Side-chain changes in a minibinder against an Mrr-like domain protein

The target was a betaproteobacterial protein containing a restriction system Mrr-like N-terminal domain. Its site centred on a helix running from R79 to K91, where nonpolar L83, V86 and A87 lay between positively charged residues. Q71 and F72 bordered this helix, as did a stretch that included R93, L95, L100, E107, T108 and E111.

Target sequence: MPTIRLDEEVYAALKKLAEPFVDTPSSVIRRLLEEQGHLQKAVPVSPRKDESGPTPQAVYEEFLLKVLDEQFRGRGDKRSVTLAIVARMQKQRLLRAADLELVATGETRAENAIAWGRHALKERGLLKAHSPRGTWELTAEGRAAARKG

The binder had 94 residues and met the site with two helices and their adjoining loops.

Starting sequence: SLTPKDLDEIKDLVQILILNLKIVSKGKNEPSPKIIRVALKETLDDENRPKFLKEVRRRFRRYLKKNPGFSKEIVKIFLEEIDKAIEKAEKAAQ

Predicted structure:
Amino acid sequence: MPTIRLDEEVYAALKKLAEPFVDTPSSVIRRLLEEQGHLQKAVPVSPRKDESGPTPQAVYEEFLLKVLDEQFRGRGDKRSVTLAIVARMQKQRLLRAADLELVATGETRAENAIAWGRHALKERGLLKAHSPRGTWELTAEGRAAARKG
Amino acid sequence: SLTPKDLDEIKDLVQILILNLKIVSKGKNEPSPKIIRVALKETLDDENRPKFLKEVRRRFRRYLKKNPGFSKEIVKIFLEEIDKAIEKAEKAAQ
Repeated sequence: MPTIRLDEEVYAALKKLAEPFVDTPSSVIRRLLEEQGHLQKAVPVSPRKDESGPTPQAVYEEFLLKVLDEQFRGRGDKRSVTLAIVARMQKQRLLRAADLELVATGETRAENAIAWGRHALKERGLLKAHSPRGTWELTAEGRAAARKG
Repeated sequence: SLTPKDLDEIKDLVQILILNLKIVSKGKNEPSPKIIRVALKETLDDENRPKFLKEVRRRFRRYLKKNPGFSKEIVKIFLEEIDKAIEKAEKAAQ
């Protein structure tokens, strides 16, 4: 699966265009490309049920902080951390069916919510802005936030 | 016997196991076996229903047959942890 880096300005613009808890960066980009005629429109997804919607991003952010602090001593590789977040959320029965649905890029909504959550935590200074590729690291502020909850 | 709610939960747990499998199978730097086993134990930890877990195992094995190409070592870890969860559930039911 290809990835792209987005500068802060572009990411902020995508967030303004995104519908919270529904859009991913990729879904916003796809919609823009469809509106410009560069992509064929995707088949519509089924309507959401009120209580069957995806787990809020704030929940993924909380788990990301706690998992990094408790299981990875503040520093872990992206895949191991993602696996641990999903496992812990399942143990607490917080994963919903909608979290397992695929988005247009082939990833699950859960994977995308973790990626959005990581970026939001970086913006807030809770994760380090500059880490080795594929490594997620807490700041001192991030460790403090993980331990308050 | 398995209720309709049980069948929905089985479907969800199988999908979560498949998600876990795909996460660990991406690319060169696999998470360590220890990390994988801890995650699977957490994923399966709350089940004391042997028939439920056996149906999860059956559906997961079917998925593996239809989707070859995953590492034999990783698949073995997954199946072992599912088997351990079944054994634990069977002992709890005694």

All structures and effects described here came from computation, and none was measured in an experiment. Each design was made from the best one so far, called the reference, and compared with it. The starting sequence was the first reference.

1. L19F, in the binder's first helix, was predicted to bind far worse. Leucine had rested against target V86, T108 and E111, whereas the variant could not be placed reliably on the target. The rigid aromatic ring probably fitted poorly in the space that held leucine.

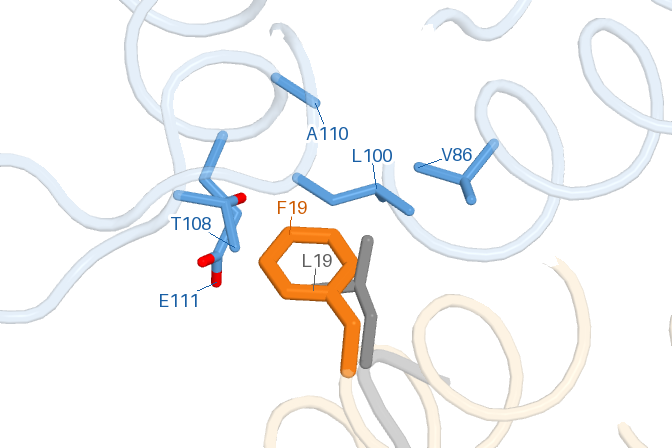
L19F laid onto the reference pose near target V86, T108 and E111, with the old side chain gray, the new one orange and target residues blue. Dashes in these pictures mark polar contacts in a single prediction; the text follows the consensus of the predictions, so the two can differ.

2. D46G, in the loop after the binder's second helix, made the modelled interaction much stronger. Aspartate had formed a salt bridge with target R93, which glycine only grazed. However, binder D45 exchanged its salt bridge with target K91 for a backbone hydrogen bond to R93, and binder E42 gained a salt bridge with target R88. Glycine permits backbone angles that other residues disfavor, so it may have let the loop settle more comfortably. This design became the reference.

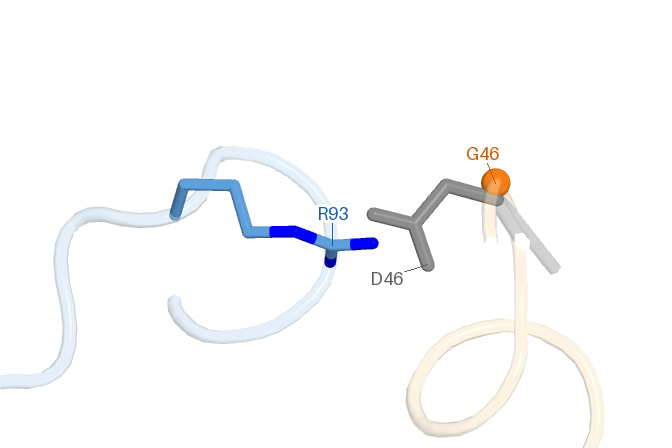
D46G beside target R93.

3. With I23L, in the first helix, the modelled interaction weakened. Isoleucine had contacted target R79, T82 and L83; leucine kept the last two and reached E111 in place of R79. Binder K26 now leaned on R79, but the backbone hydrogen bond from binder V24 to R79 was lost, as was the salt bridge from binder E42 to target R88. Moving a branch within a side chain of the same size apparently disturbed the wider fit.

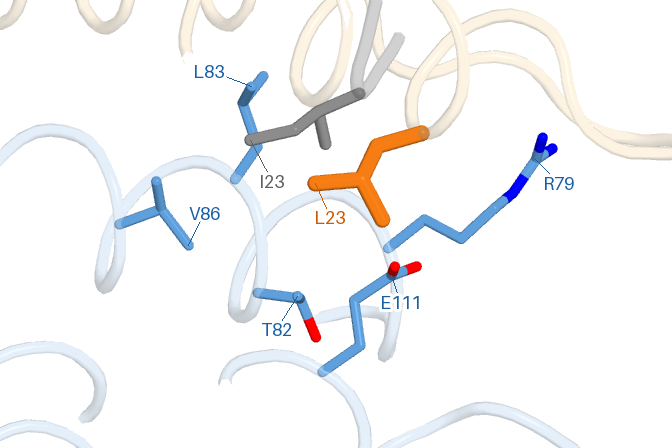
I23L among target R79, T82, L83 and E111.

4. A39M/E42D changed two residues of the second helix and was predicted to bind much worse. Binder A39 had sat against target L83, while E42 had touched A87 and K91 and paired with R88. No dependable binding arrangement emerged for the variant. Methionine may have crowded L83, or the shorter aspartate may have fallen short of its partners, but the two effects could not be separated.

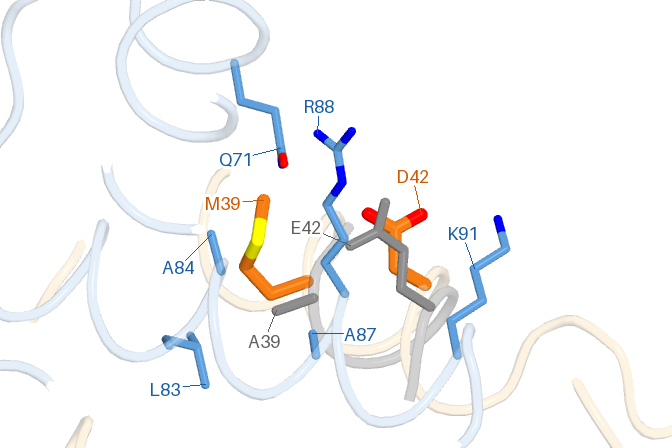
A39M/E42D near target L83, A87, R88 and K91.

5. Predicted binding fell sharply with N20I/T43S, one mutation in each interface helix. Binder N20 had lain against target L83, and T43 had only brushed A87 and Q90. The variant's position was uncertain, leaving no contacts to explain the loss or assign it to either mutation. A nonpolar residue beside L83 might seem suitable, but isoleucine's branching could have been awkward there.

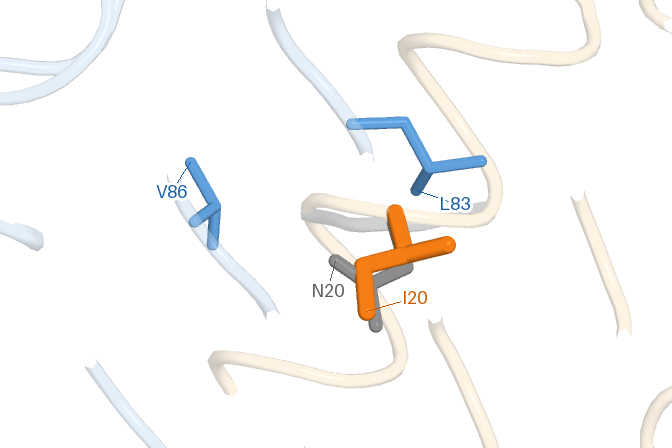
N20I superimposed on the reference pose beside target L83 and V86.

6. V24Y/D45K greatly weakened the modelled interaction. Binder V24, at the end of the first helix, had contacted target L83 and made a backbone hydrogen bond to R79; loop residue D45 had engaged target K91 and R93. The variant yielded no trustworthy complex. Tyrosine's bulk and lysine's positive charge near two basic residues were both plausible causes.

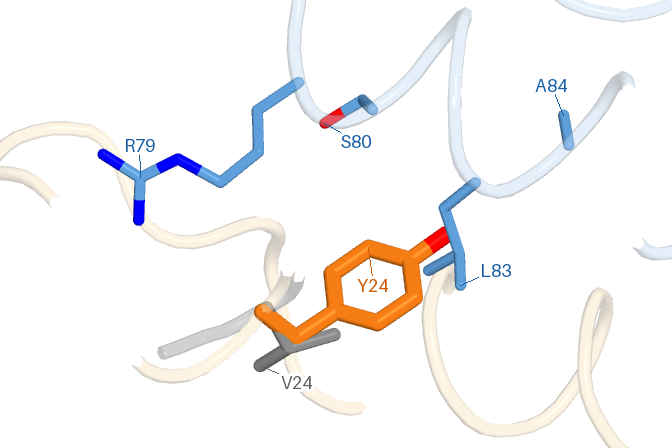
V24Y laid onto the reference pose near target R79, S80 and L83.

7. L19Y/V38E was predicted to bind far worse than the reference. Binder L19 had been set among target V86, T108 and E111, while V38, in the second helix, scarcely reached Q71. The variant had no reliable placement. The result resembled that of L19F, suggesting another poorly accommodated ring, although the new glutamate may also have contributed.

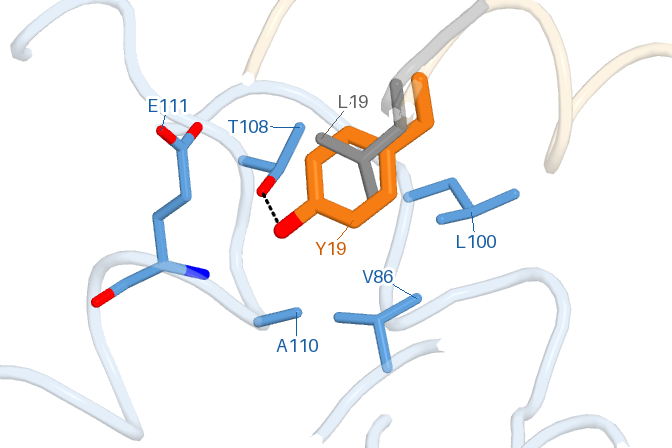
L19Y near target V86, L100, T108 and E111.

8. L19M left predicted binding about the same. Methionine preserved leucine's contacts with target V86, T108 and E111 and added L100. Elsewhere, binder D45 regained its salt bridge with target K91 but lost its packing there and its backbone bond to R93, and binder E42 lost its pairing with R88. A flexible nonpolar chain seemed acceptable where rings had not been, but the reference kept leucine.

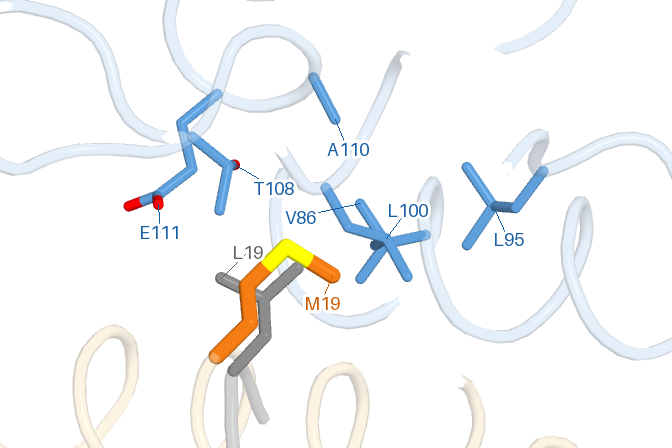
L19M among target V86, L100, T108 and E111.

9. The single mutation E42A made the modelled interaction far weaker. Glutamate had extended along target A87 and K91 and formed a salt bridge with R88; with alanine, the binder found no convincing position. Both the length and the negative charge probably suited this basic end of the target helix. E42D therefore remained a plausible contributor in design 4.

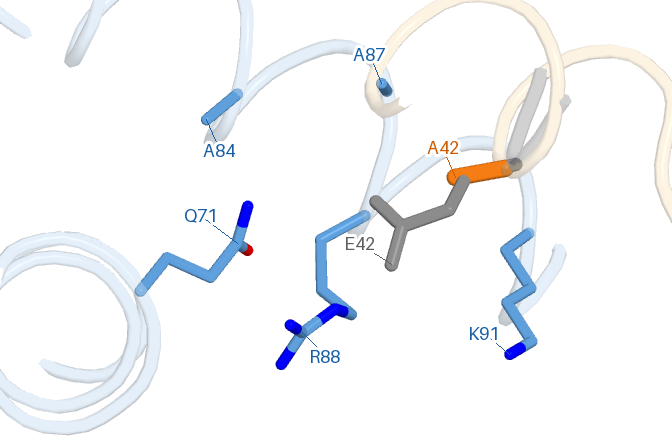
E42A overlaid on the reference pose near target A87, R88 and K91.

10. D45T made no appreciable difference to predicted binding and was not carried forward. Threonine still rested against target K91, although the backbone hydrogen bond to R93 disappeared. Neither that bond nor a negative charge at this loop position appeared essential.

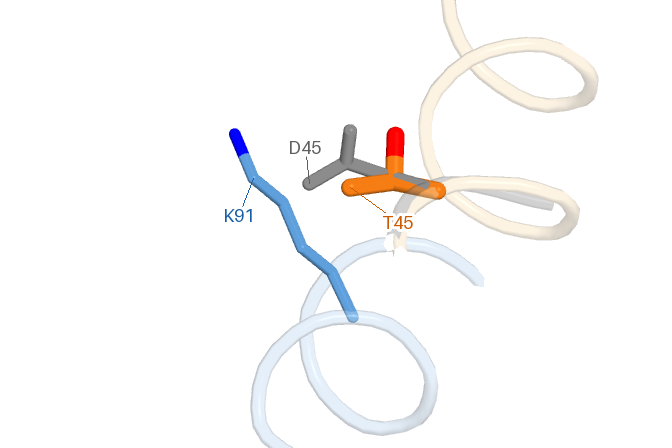
D45T beside target K91.

11. E30P/E47Y, which altered two binder loops, was predicted to bind better. Position 30 made only glancing contact with target R79, before and after. Binder E47 had hardly reached target R93, but tyrosine lay against it and hydrogen-bonded to Q90, and binder T43 also closed onto Q90. These contacts suggested a benefit from tyrosine's ring and hydroxyl, though proline might have helped by stiffening its loop, and neither was tested alone. Both joined D46G in the new reference.

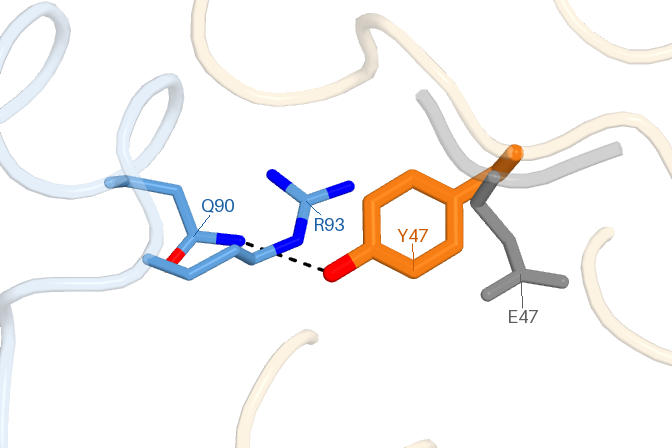
E47Y beside target Q90 and R93.

12. The modelled interaction became much weaker with V24Y/E42M. Binder V24 had met target R79 and L83, and E42 had met A87, R88 and K91; the variant's contacts could not be established. Methionine could not supply a salt bridge, and tyrosine may have been too large. Designs 6 and 9 were consistent with either explanation.

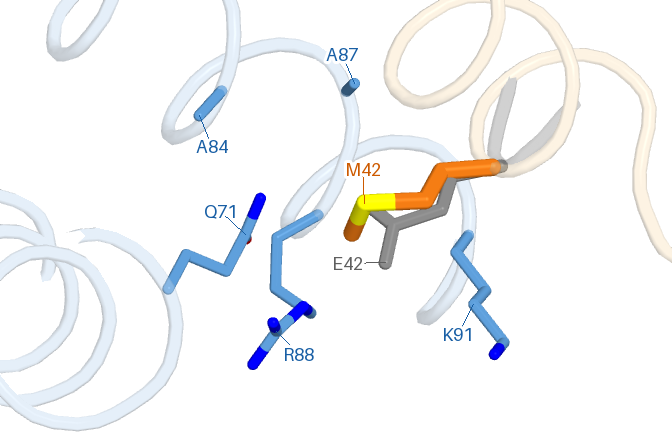
E42M laid onto the reference pose near target A87, R88 and K91.

13. I23Y was predicted to bind worse. In this reference, isoleucine touched target T82, L83 and E111. Tyrosine retained them and added packing and a backbone hydrogen bond with R79, while binder P31 reached L83. However, binder L19 left target V86 and E111 and met L100. The larger ring may have gained its contacts at the expense of its neighbor's fit.

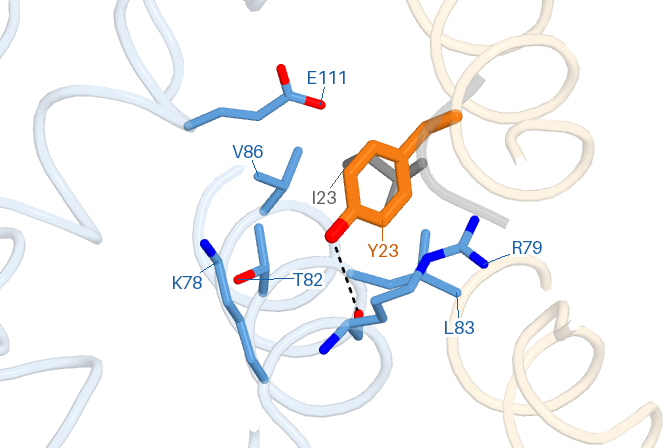
I23Y among target R79, T82, L83 and E111.

14. With I35V, in the second helix, the modelled interaction was essentially unchanged. Valine maintained the contact with target S80 and also touched F72. Either branched nonpolar residue seemed adequate at this edge of the site, and the reference retained isoleucine.

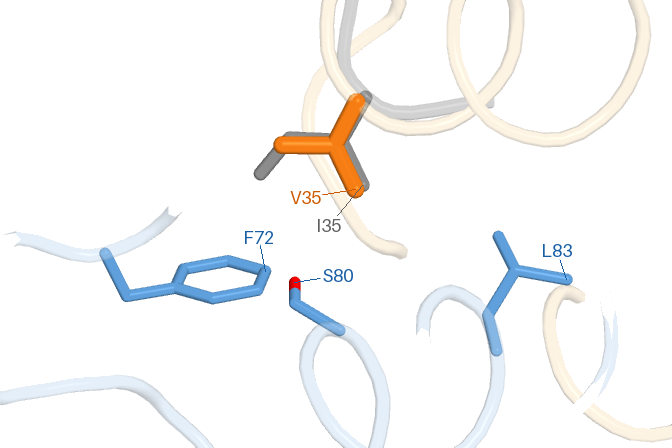
I35V near target F72, S80 and L83.

15. L19E/D45A caused a large drop in predicted binding. Binder L19 had contacted target V86, T108 and E111, and D45 had contacted K91 and R93, but the variant could not be positioned with confidence. Glutamate beside nonpolar V86 and acidic E111 seemed the likelier problem, since position 45 had tolerated threonine. A contribution from alanine could not be excluded.

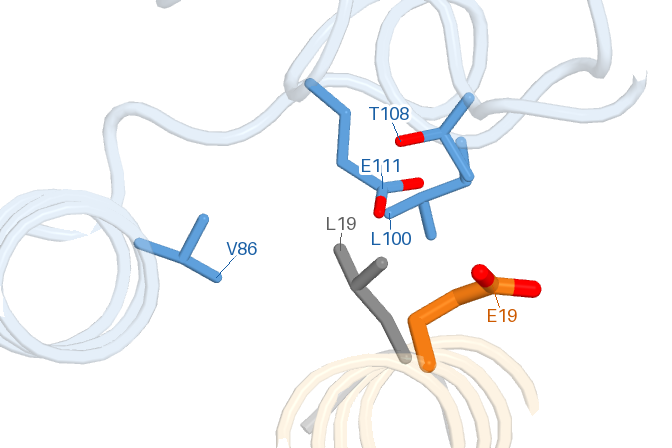
L19E superimposed on the reference pose near target V86, T108 and E111.

The best design overall was design 11, which carried E30P/D46G/E47Y and was predicted to bind far better than the start, with a confidently modelled interface.

Final sequence: SLTPKDLDEIKDLVQILILNLKIVSKGKNPPSPKIIRVALKETLDGYNRPKFLKEVRRRFRRYLKKNPGFSKEIVKIFLEEIDKAIEKAEKAAQ

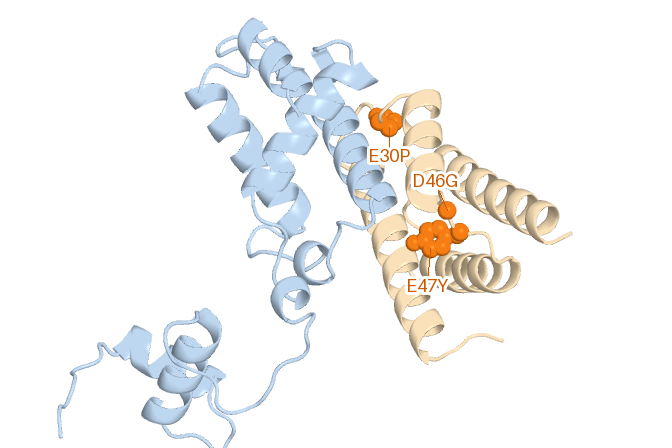
The final complex, with the target pale blue, the binder pale orange and the E30P/D46G/E47Y changes as orange spheres.

The predictions favored a binder that covered the middle of the site with closely fitting aliphatic side chains. Binder position 19 suited leucine or methionine, whereas every design with a ring or a charge there fared much worse. At position 23, isoleucine outperformed leucine and tyrosine. Binder I16, never varied, covered target Q90, L95 and L100, while N20, V24 and A39 surrounded target L83. Replacements for those three fared poorly, although they were tested only alongside other mutations. Backbone hydrogen bonds from binder V24, K26 and N29 held target R79.

Toward target R88, K91 and R93, the predictions favored keeping glutamate at binder position 42 and avoiding shorter or neutral replacements. They also favored glycine at 46, and tyrosine at 47 together with proline at 30. Positions 35 and 45 were more forgiving, accepting valine and threonine respectively with little change in predicted binding.